Reading a nanobody interface on an archaeal DUF5655 protein

The surface covered by this nanobody is a helical face of a DUF5655 domain-containing protein from Archaea, where charged side chains lie beside aliphatic and aromatic ones. Every structure and binding outcome here is computed, and none has been measured.

Target sequence: MSIDEKSEKLSLSDHLARLSEPARNMLMDIRDYVLSLPSVIEEIRPHRIVYSKGFNMRIFMDIEPAMNMLAVNIKTESRAPPSRILLRSINQLQDLYGMIRKAYEHA

Starting nanobody: EVQLVESGGGLVQTGDSLRLSCAASGSPLSSYVVAWFRQAPGKQRELVARVFRTLVTDYADFAKVRFTISRDTAKQTVYLQMSSLRPEDTAVYYCAVKSDGKHYWGQGTQVTVSS

Predicted structure:
């Protein structure tokens, strides 16, 4: 068993365990949405979760979990800086999913 | 662990409405993203609609206007209300839940829309 494999699994579990239940449900739902898109690669790091597309590994989004919220950085335009969105409520998710799809398509 | 049984399919005419049901046992539906997929002969299985743990819904483009997904947690059931049915909606409809990146499927229910 490698340290890297153990760290990545513990890092996701650590992220989930530190979140309030509403934020945890949002993170799990966002993960399920993003991973339903073709050829997405998830990388779980100690402080954030990074999503990239395809063999070119074009990063289009990352999530920085915090106790009661999620900070999401999304690159919806190929030549602009990423947008940063602070998620505190489930009513923000519908707009977020639209932004994720746009970012994925431009990656 | 979770078991899914679809029902409500059948033969209907163009323009009819039909409600599909997906009954779950073994685990609470509120723990999952729950989805309806369909597969017509010779085609790949495609997402129709899904309802997330947070109750946000997501629809395929062809379904956005004519279909509605809903969840009744007390009955452990997810529904797909289909209206203005067309012959191209003819397919086997599958209920699915997603857990840890893996889908768990029901057996499917046939919907046939005659012209």
């Amino acid at each position: 068993m490698s340290i890297d494999e153990k760290s990545e699994k513990l890092s996701l579990s650590d992220h989930l365990a530190r979140l309030s239940e509403p934020a945890r449900n949002m993170l799990m739902d966002i993960r399920d949405y993003v991973l339903s898109l073709p050829s997405v690669i998830e990388e779980i790091r100690p402080h954030r979760i990074v999503y990239s597309k395809g063999f070119n590994m074009r990063i289009f989004m990352d999530i920085e979990p915090a106790m009661n919220m999620l900070a999401v950085n999304i690159k919806t335009e190929s030549r602009a800086p990423p947008s940063r969105i602070l998620l505190r409520s489930i009513n923000q998710l519908q707009d977020l999913y639209g932004m994720i799809r746009k970012a994925y398509e431009h990656a | 662990e979770v078991q899914l049984v679809e029902s409500g399919g059948g033969l209907v005419q163009t323009g009819d409405s039909l409600r599909l049901s997906c009954a779950a046992s073994g685990s609470p539906l509120s723990s999952y993203v729950v989805a309806w997929f369909r597969q017509a002969p010779g085609k790949q299985r495609e997402l129709v609609a899904r309802v997330f743990r947070t109750l946000v819904t997501d629809y395929a483009d062809f379904a956005k206007v004519r279909f509605t997904i809903s969840r009744d947690t007390a009955k452990q059931t997810v529904y797909l209300q289909m209206s203005s049915l067309r012959p191209e909606d003819t397919a086997v409809y599958y209920c699915a839940v997603k857990s840890d990146g893996k889908h768990y499927w029901g057996q499917g229910t046939q919907v046939t829309v005659s012209s």

Numbering runs sequentially along each chain and follows no antibody scheme. At the start, the binder's CDR2 supplies most of the interface. Its R50 hydrogen-bonds to target S36, F52 rests on D29 and Y33, R53 pairs with D29 and D32, and V56 lies against L93 and Y97. Binder T54 hydrogen-bonds to D29 and nestles among N25, M26, I90 and L93. V33 in CDR1 and K98 in CDR3 both reach target D32. Each round modifies the current lead, initially this design.

Round 1 is K98L, in CDR3, and predicted binding is much stronger. The lysine's hydrogen bond to the backbone of target D32 gives way to leucine packing on that residue. Binder D100 gains a salt bridge to target R31 and a backbone hydrogen bond to D32, despite coming near D32's like charge, while the V33 and R50 contacts lapse. The compact nonpolar side chain may let the loop settle against the helix. K98L is carried forward.

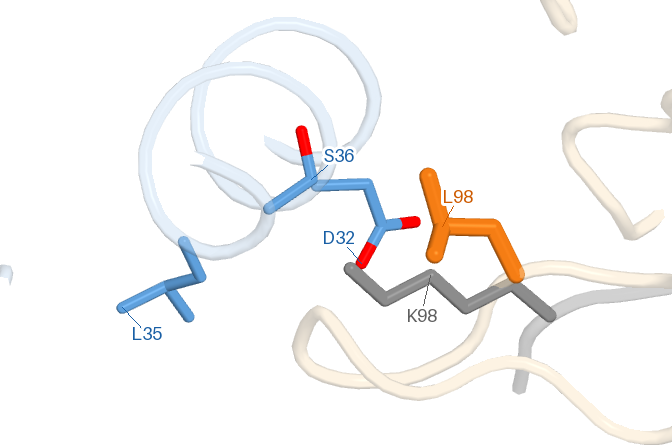
K98L beside target D32, L35 and S36, with the old side chain gray, the new one orange and target residues blue, as in all the close-ups. The close-ups each come from a single predicted structure, whose polar contacts are dashed; some don't hold up in repeat predictions, and the text doesn't count them.

Round 2 tries R53Y in CDR2, which makes the predicted interaction far weaker than the current lead's. The arginine forms salt bridges with target D29 and D32, packs against M28 and D29, and hydrogen-bonds to the M28 backbone. With tyrosine, no reliable bound arrangement emerges. A neutral ring presumably cannot satisfy the two carboxylates.

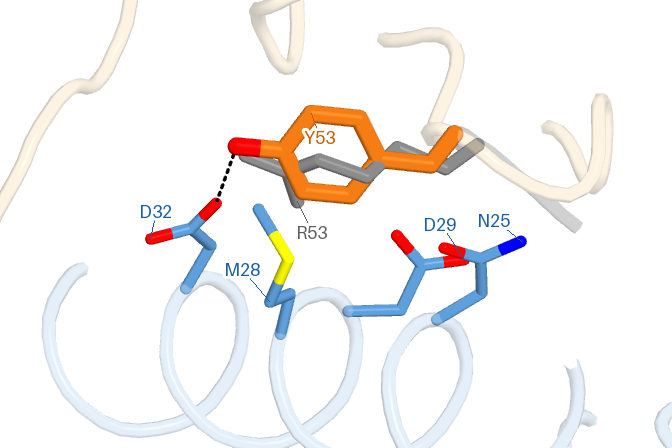
R53Y with target N25, M28, D29 and D32.

In round 3, the R53Y+G101L variant is predicted to bind far less tightly than the current lead. Besides the arginine, it replaces a CDR3 glycine whose backbone hydrogen-bonds to target D32. The complex is again too uncertain to read. Since R53Y does this alone, we learn little about the leucine.

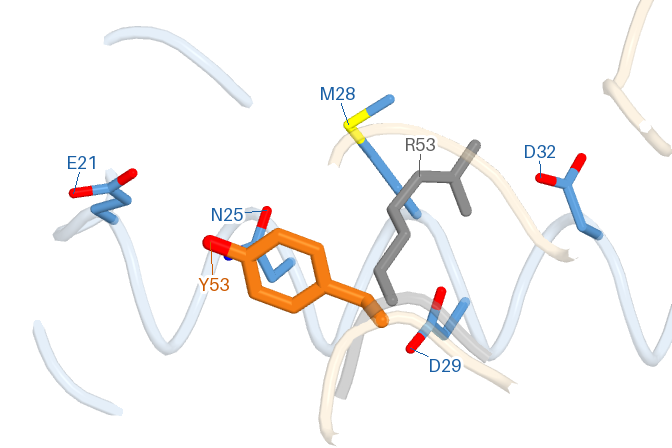
R53Y, with the variant laid onto the earlier design's pose, near target E21, N25, M28, D29 and D32.

Round 4, S99H, gives essentially no change in predicted binding. Serine and histidine at this CDR3 position both merely graze target D32, so the ring appears to find nothing new to hold. The current lead stays.

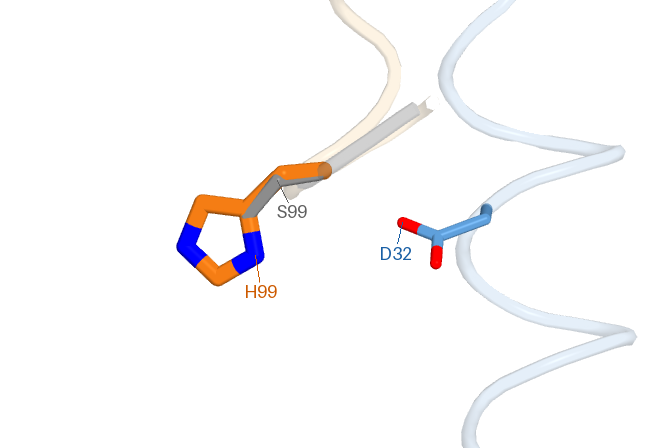
S99H next to target D32.

Round 5 brings D58L, in CDR2, and this variant is expected to associate more readily than the current lead. The aspartate has no lasting contact, whereas leucine packs against target Y33 and Y97. Covering aromatic rings with a nonpolar side chain probably outweighs the loss of binder G101's backbone hydrogen bond to D32. The current lead now carries K98L+D58L.

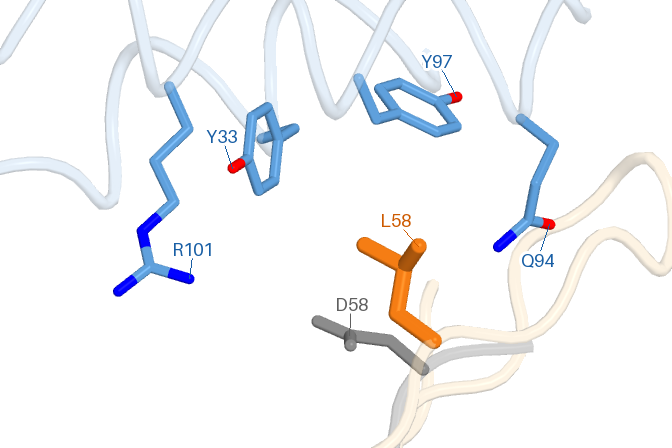
D58L among the target's Y33, Q94, Y97 and R101.

When S99R+G101Y is modeled in round 6, the complex is greatly destabilized. The arginine has no steady partner. The tyrosine, replacing a glycine that only skims the target, hydrogen-bonds to R31 and leans on L35, but binder D100 loses its salt bridge to R31 and its backbone bond to D32. New contacts can come at the expense of a neighbor's, though the blame cannot be divided between these substitutions.

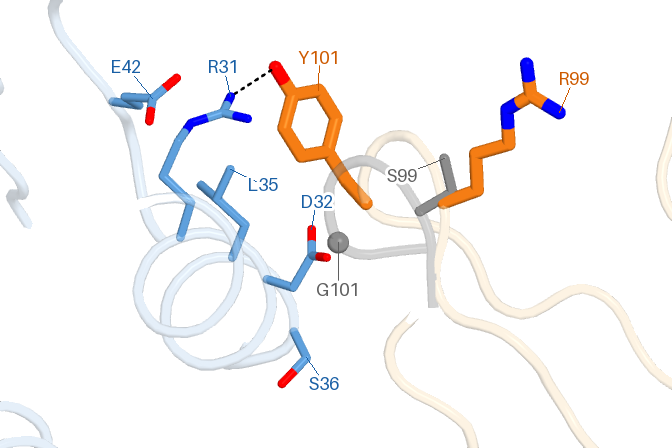
S99R+G101Y with target R31, D32, L35, S36 and E42.

In round 7, predicted binding after F52L is much weaker. The CDR2 phenylalanine spans target D29, Y33 and Y97; leucine keeps D29 and Y97 but lets go of Y33. Binder R50 regains its hydrogen bond to S36 without rescuing the design. Hydrophobicity alone seems insufficient at a site that suits a broad, flat ring.

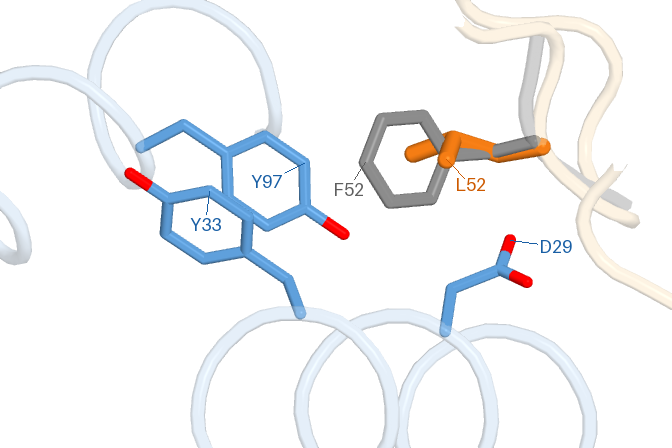
F52L against target D29, Y33 and Y97.

Round 8 tests D100Y in CDR3, which weakens the predicted interaction relative to the current lead. Tyrosine keeps the backbone hydrogen bond to target D32 and removes the like-charge clash with it, but gives up the salt bridge to R31. That ion pair is apparently worth more than the repulsion costs.

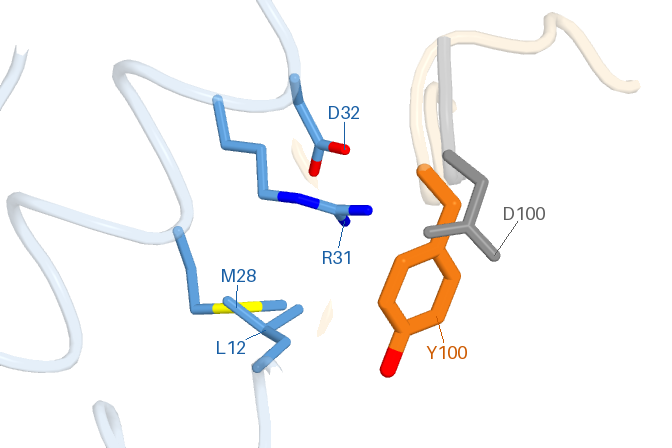
D100Y near target L12, M28, R31 and D32.

Round 9 returns to R53Y, now alongside L58, and the variant is predicted to bind far less tightly than the current lead. The salt bridges to target D29 and D32 are removed, and once more no trustworthy placement is found. The added leucine packing evidently cannot stand in for the arginine.

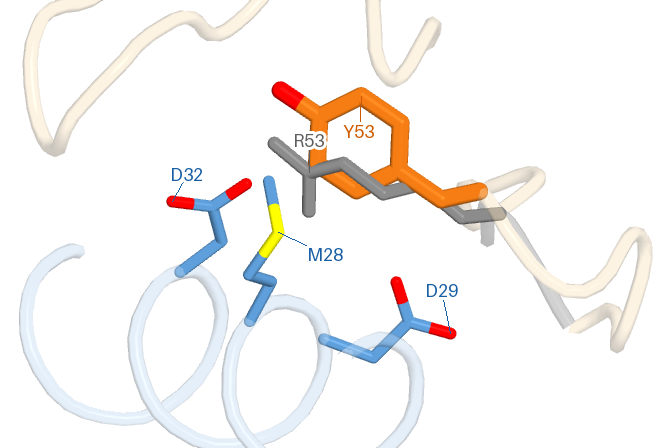
R53Y facing target M28, D29 and D32.

Round 10, G101D, yields a much worse predicted binder. Glycine lightly brushes target D32, L35 and S36, while aspartate makes no stable contact. Binder L98 comes off D32 and S36, and D100 loses its backbone bond to D32, although the starting contacts of V33 and R50 return. An added side chain, especially an acidic one near D32, may push CDR3 away.

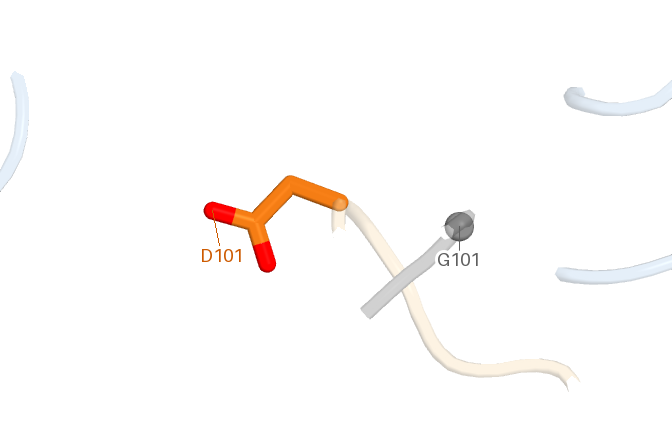
G101D, with the old binder laid onto the new pose and no target residue close enough to draw.

In round 11, the L58Y+D100K variant is expected to associate far less readily than the current lead. Tyrosine fails to keep the leucine's packing on target Y33 and Y97. Lysine retains the backbone bond to D32 but cannot pair with the positive R31. Either loss could contribute, and the second echoes D100Y.

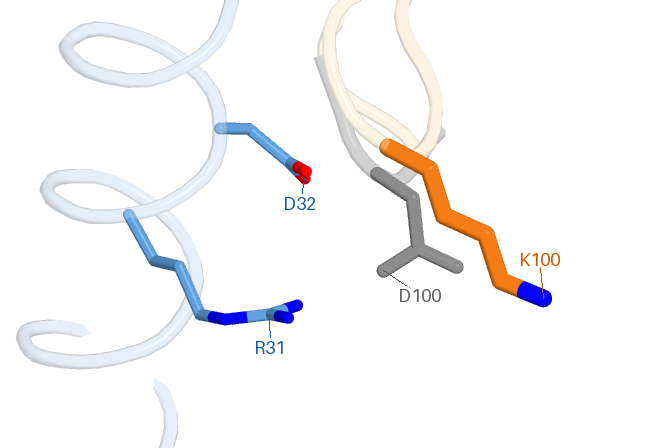
D100K with target R31 and D32.

When V34T+S99K is modeled in round 12, the complex is stabilized. Neither valine nor threonine at CDR1 position 34 holds the target, and the lysine, like the serine, only grazes D32. Binder G101 recovers its backbone hydrogen bond to D32, which hints at a small adjustment of the loop. The substituted residues' own contacts do not explain the gain, and neither can be credited alone. Both join the current lead.

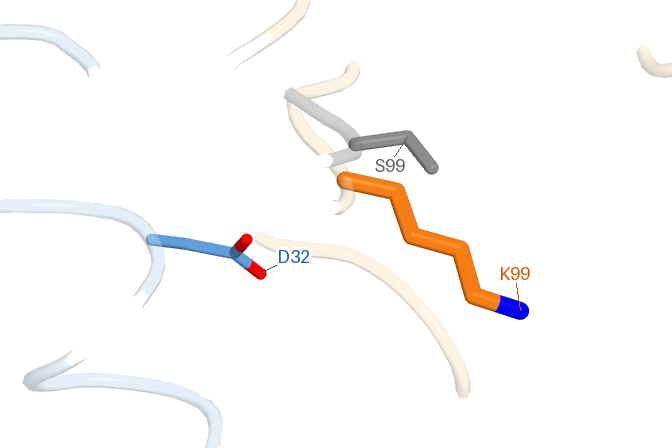
S99K beside target D32.

In round 13, predicted binding after R53K+G101R is much weaker. No dependable complex forms to replace the arginine's network around target M28, D29 and D32 or the glycine's backbone bond. Lysine keeps the charge but lacks the flat guanidinium group that can bridge several acceptors. That may matter, but the change at 101 could also be responsible.

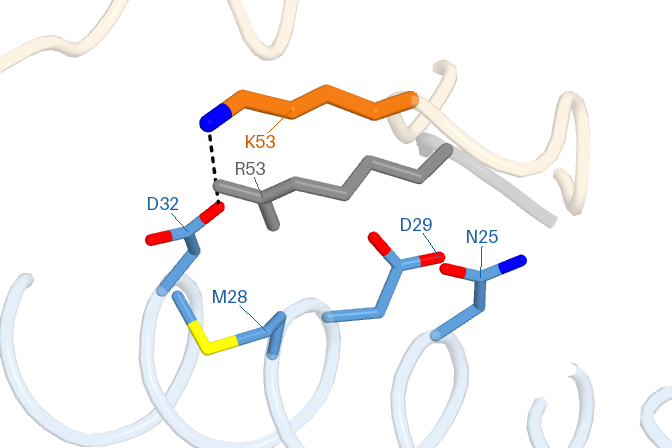
R53K near target N25, M28, D29 and D32.

Round 14 combines L98R+G101D, making the predicted interaction far weaker than the current lead's. Arginine preserves the leucine's packing on target D32 and S36, adds L35 and forms a salt bridge with D32. The aspartate, however, loses the glycine's backbone bond and scarcely reaches L35, and binder V33 shifts from D29 to D32. G101D was already very costly alone, so we cannot judge the arginine separately.

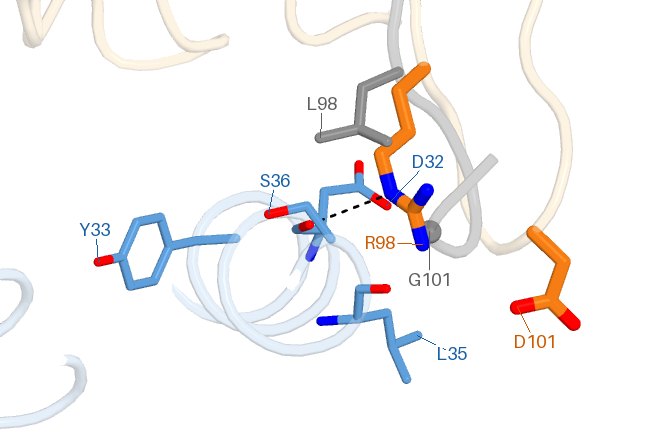
L98R+G101D with target D32, Y33, L35 and S36.

In round 15, the G101Q variant is predicted to bind less tightly than the current lead. Glutamine rests on target L35, but the backbone bond to D32 goes, as do binder L98's contact with S36 and D100's salt bridge to R31. V33 again moves from D29 to D32. Even a neutral side chain disturbs the loop, suggesting that glycine's small size or flexibility is what counts.

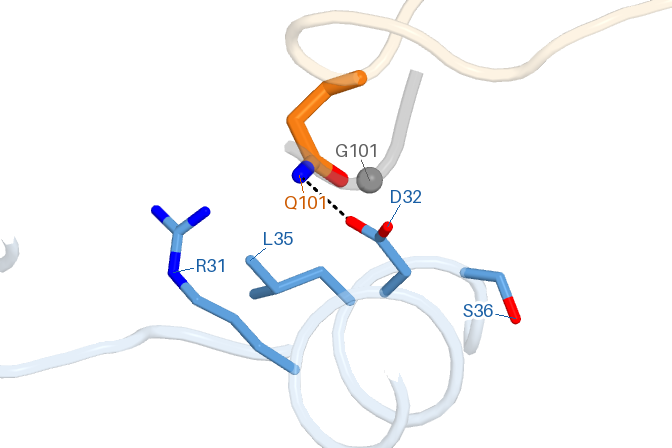
G101Q alongside target R31, D32, L35 and S36.

Round 16, F52I+L98S, gives a far worse predicted binder. It removes both the ring lying on target D29, Y33 and Y97 and the leucine covering D32 and S36, and the binder can no longer be placed with confidence. The result is consistent with F52L, though the two losses cannot be separated.

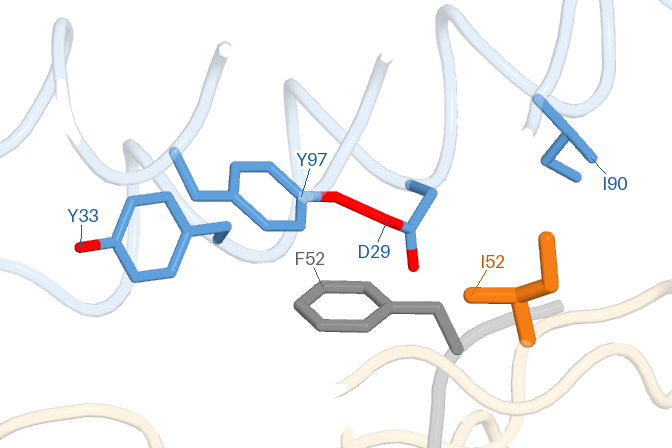
F52I with target D29, Y33, I90 and Y97.

The best design overall is the lead from round 12, carrying V34T+D58L+K98L+S99K. It is predicted to bind far better than the starting nanobody, and its interface is modeled with confidence.

Final nanobody: EVQLVESGGGLVQTGDSLRLSCAASGSPLSSYVTAWFRQAPGKQRELVARVFRTLVTLYADFAKVRFTISRDTAKQTVYLQMSSLRPEDTAVYYCAVLKDGKHYWGQGTQVTVSS

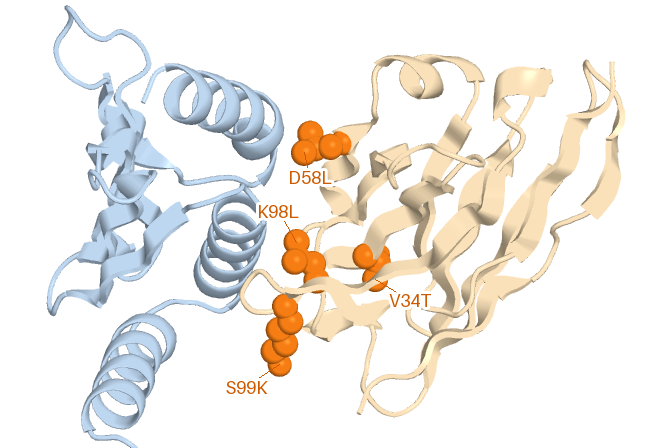
The whole final complex, with the target pale blue, the binder pale orange and side chains that differ from the start as orange spheres.

For this target, the predictions favor a CDR2 that matches both charge and shape: arginine at 53 against target D29 and D32, phenylalanine at 52 across D29, Y33 and Y97, and leucine at 58 on the two tyrosines. Binder T54, V56 and T57, whose backbone bonds to target Q94, complete this surface but were never varied. In CDR3, they favor leucine at 98 over target D32 and S36, aspartate at 100 opposite R31, and glycine at 101. T34 and K99 are supported only as a pair. The changes they discourage are replacing R53, trading the ring at 52 for an aliphatic group, removing the negative charge at 100, and adding a side chain at 101, even one that makes contacts of its own.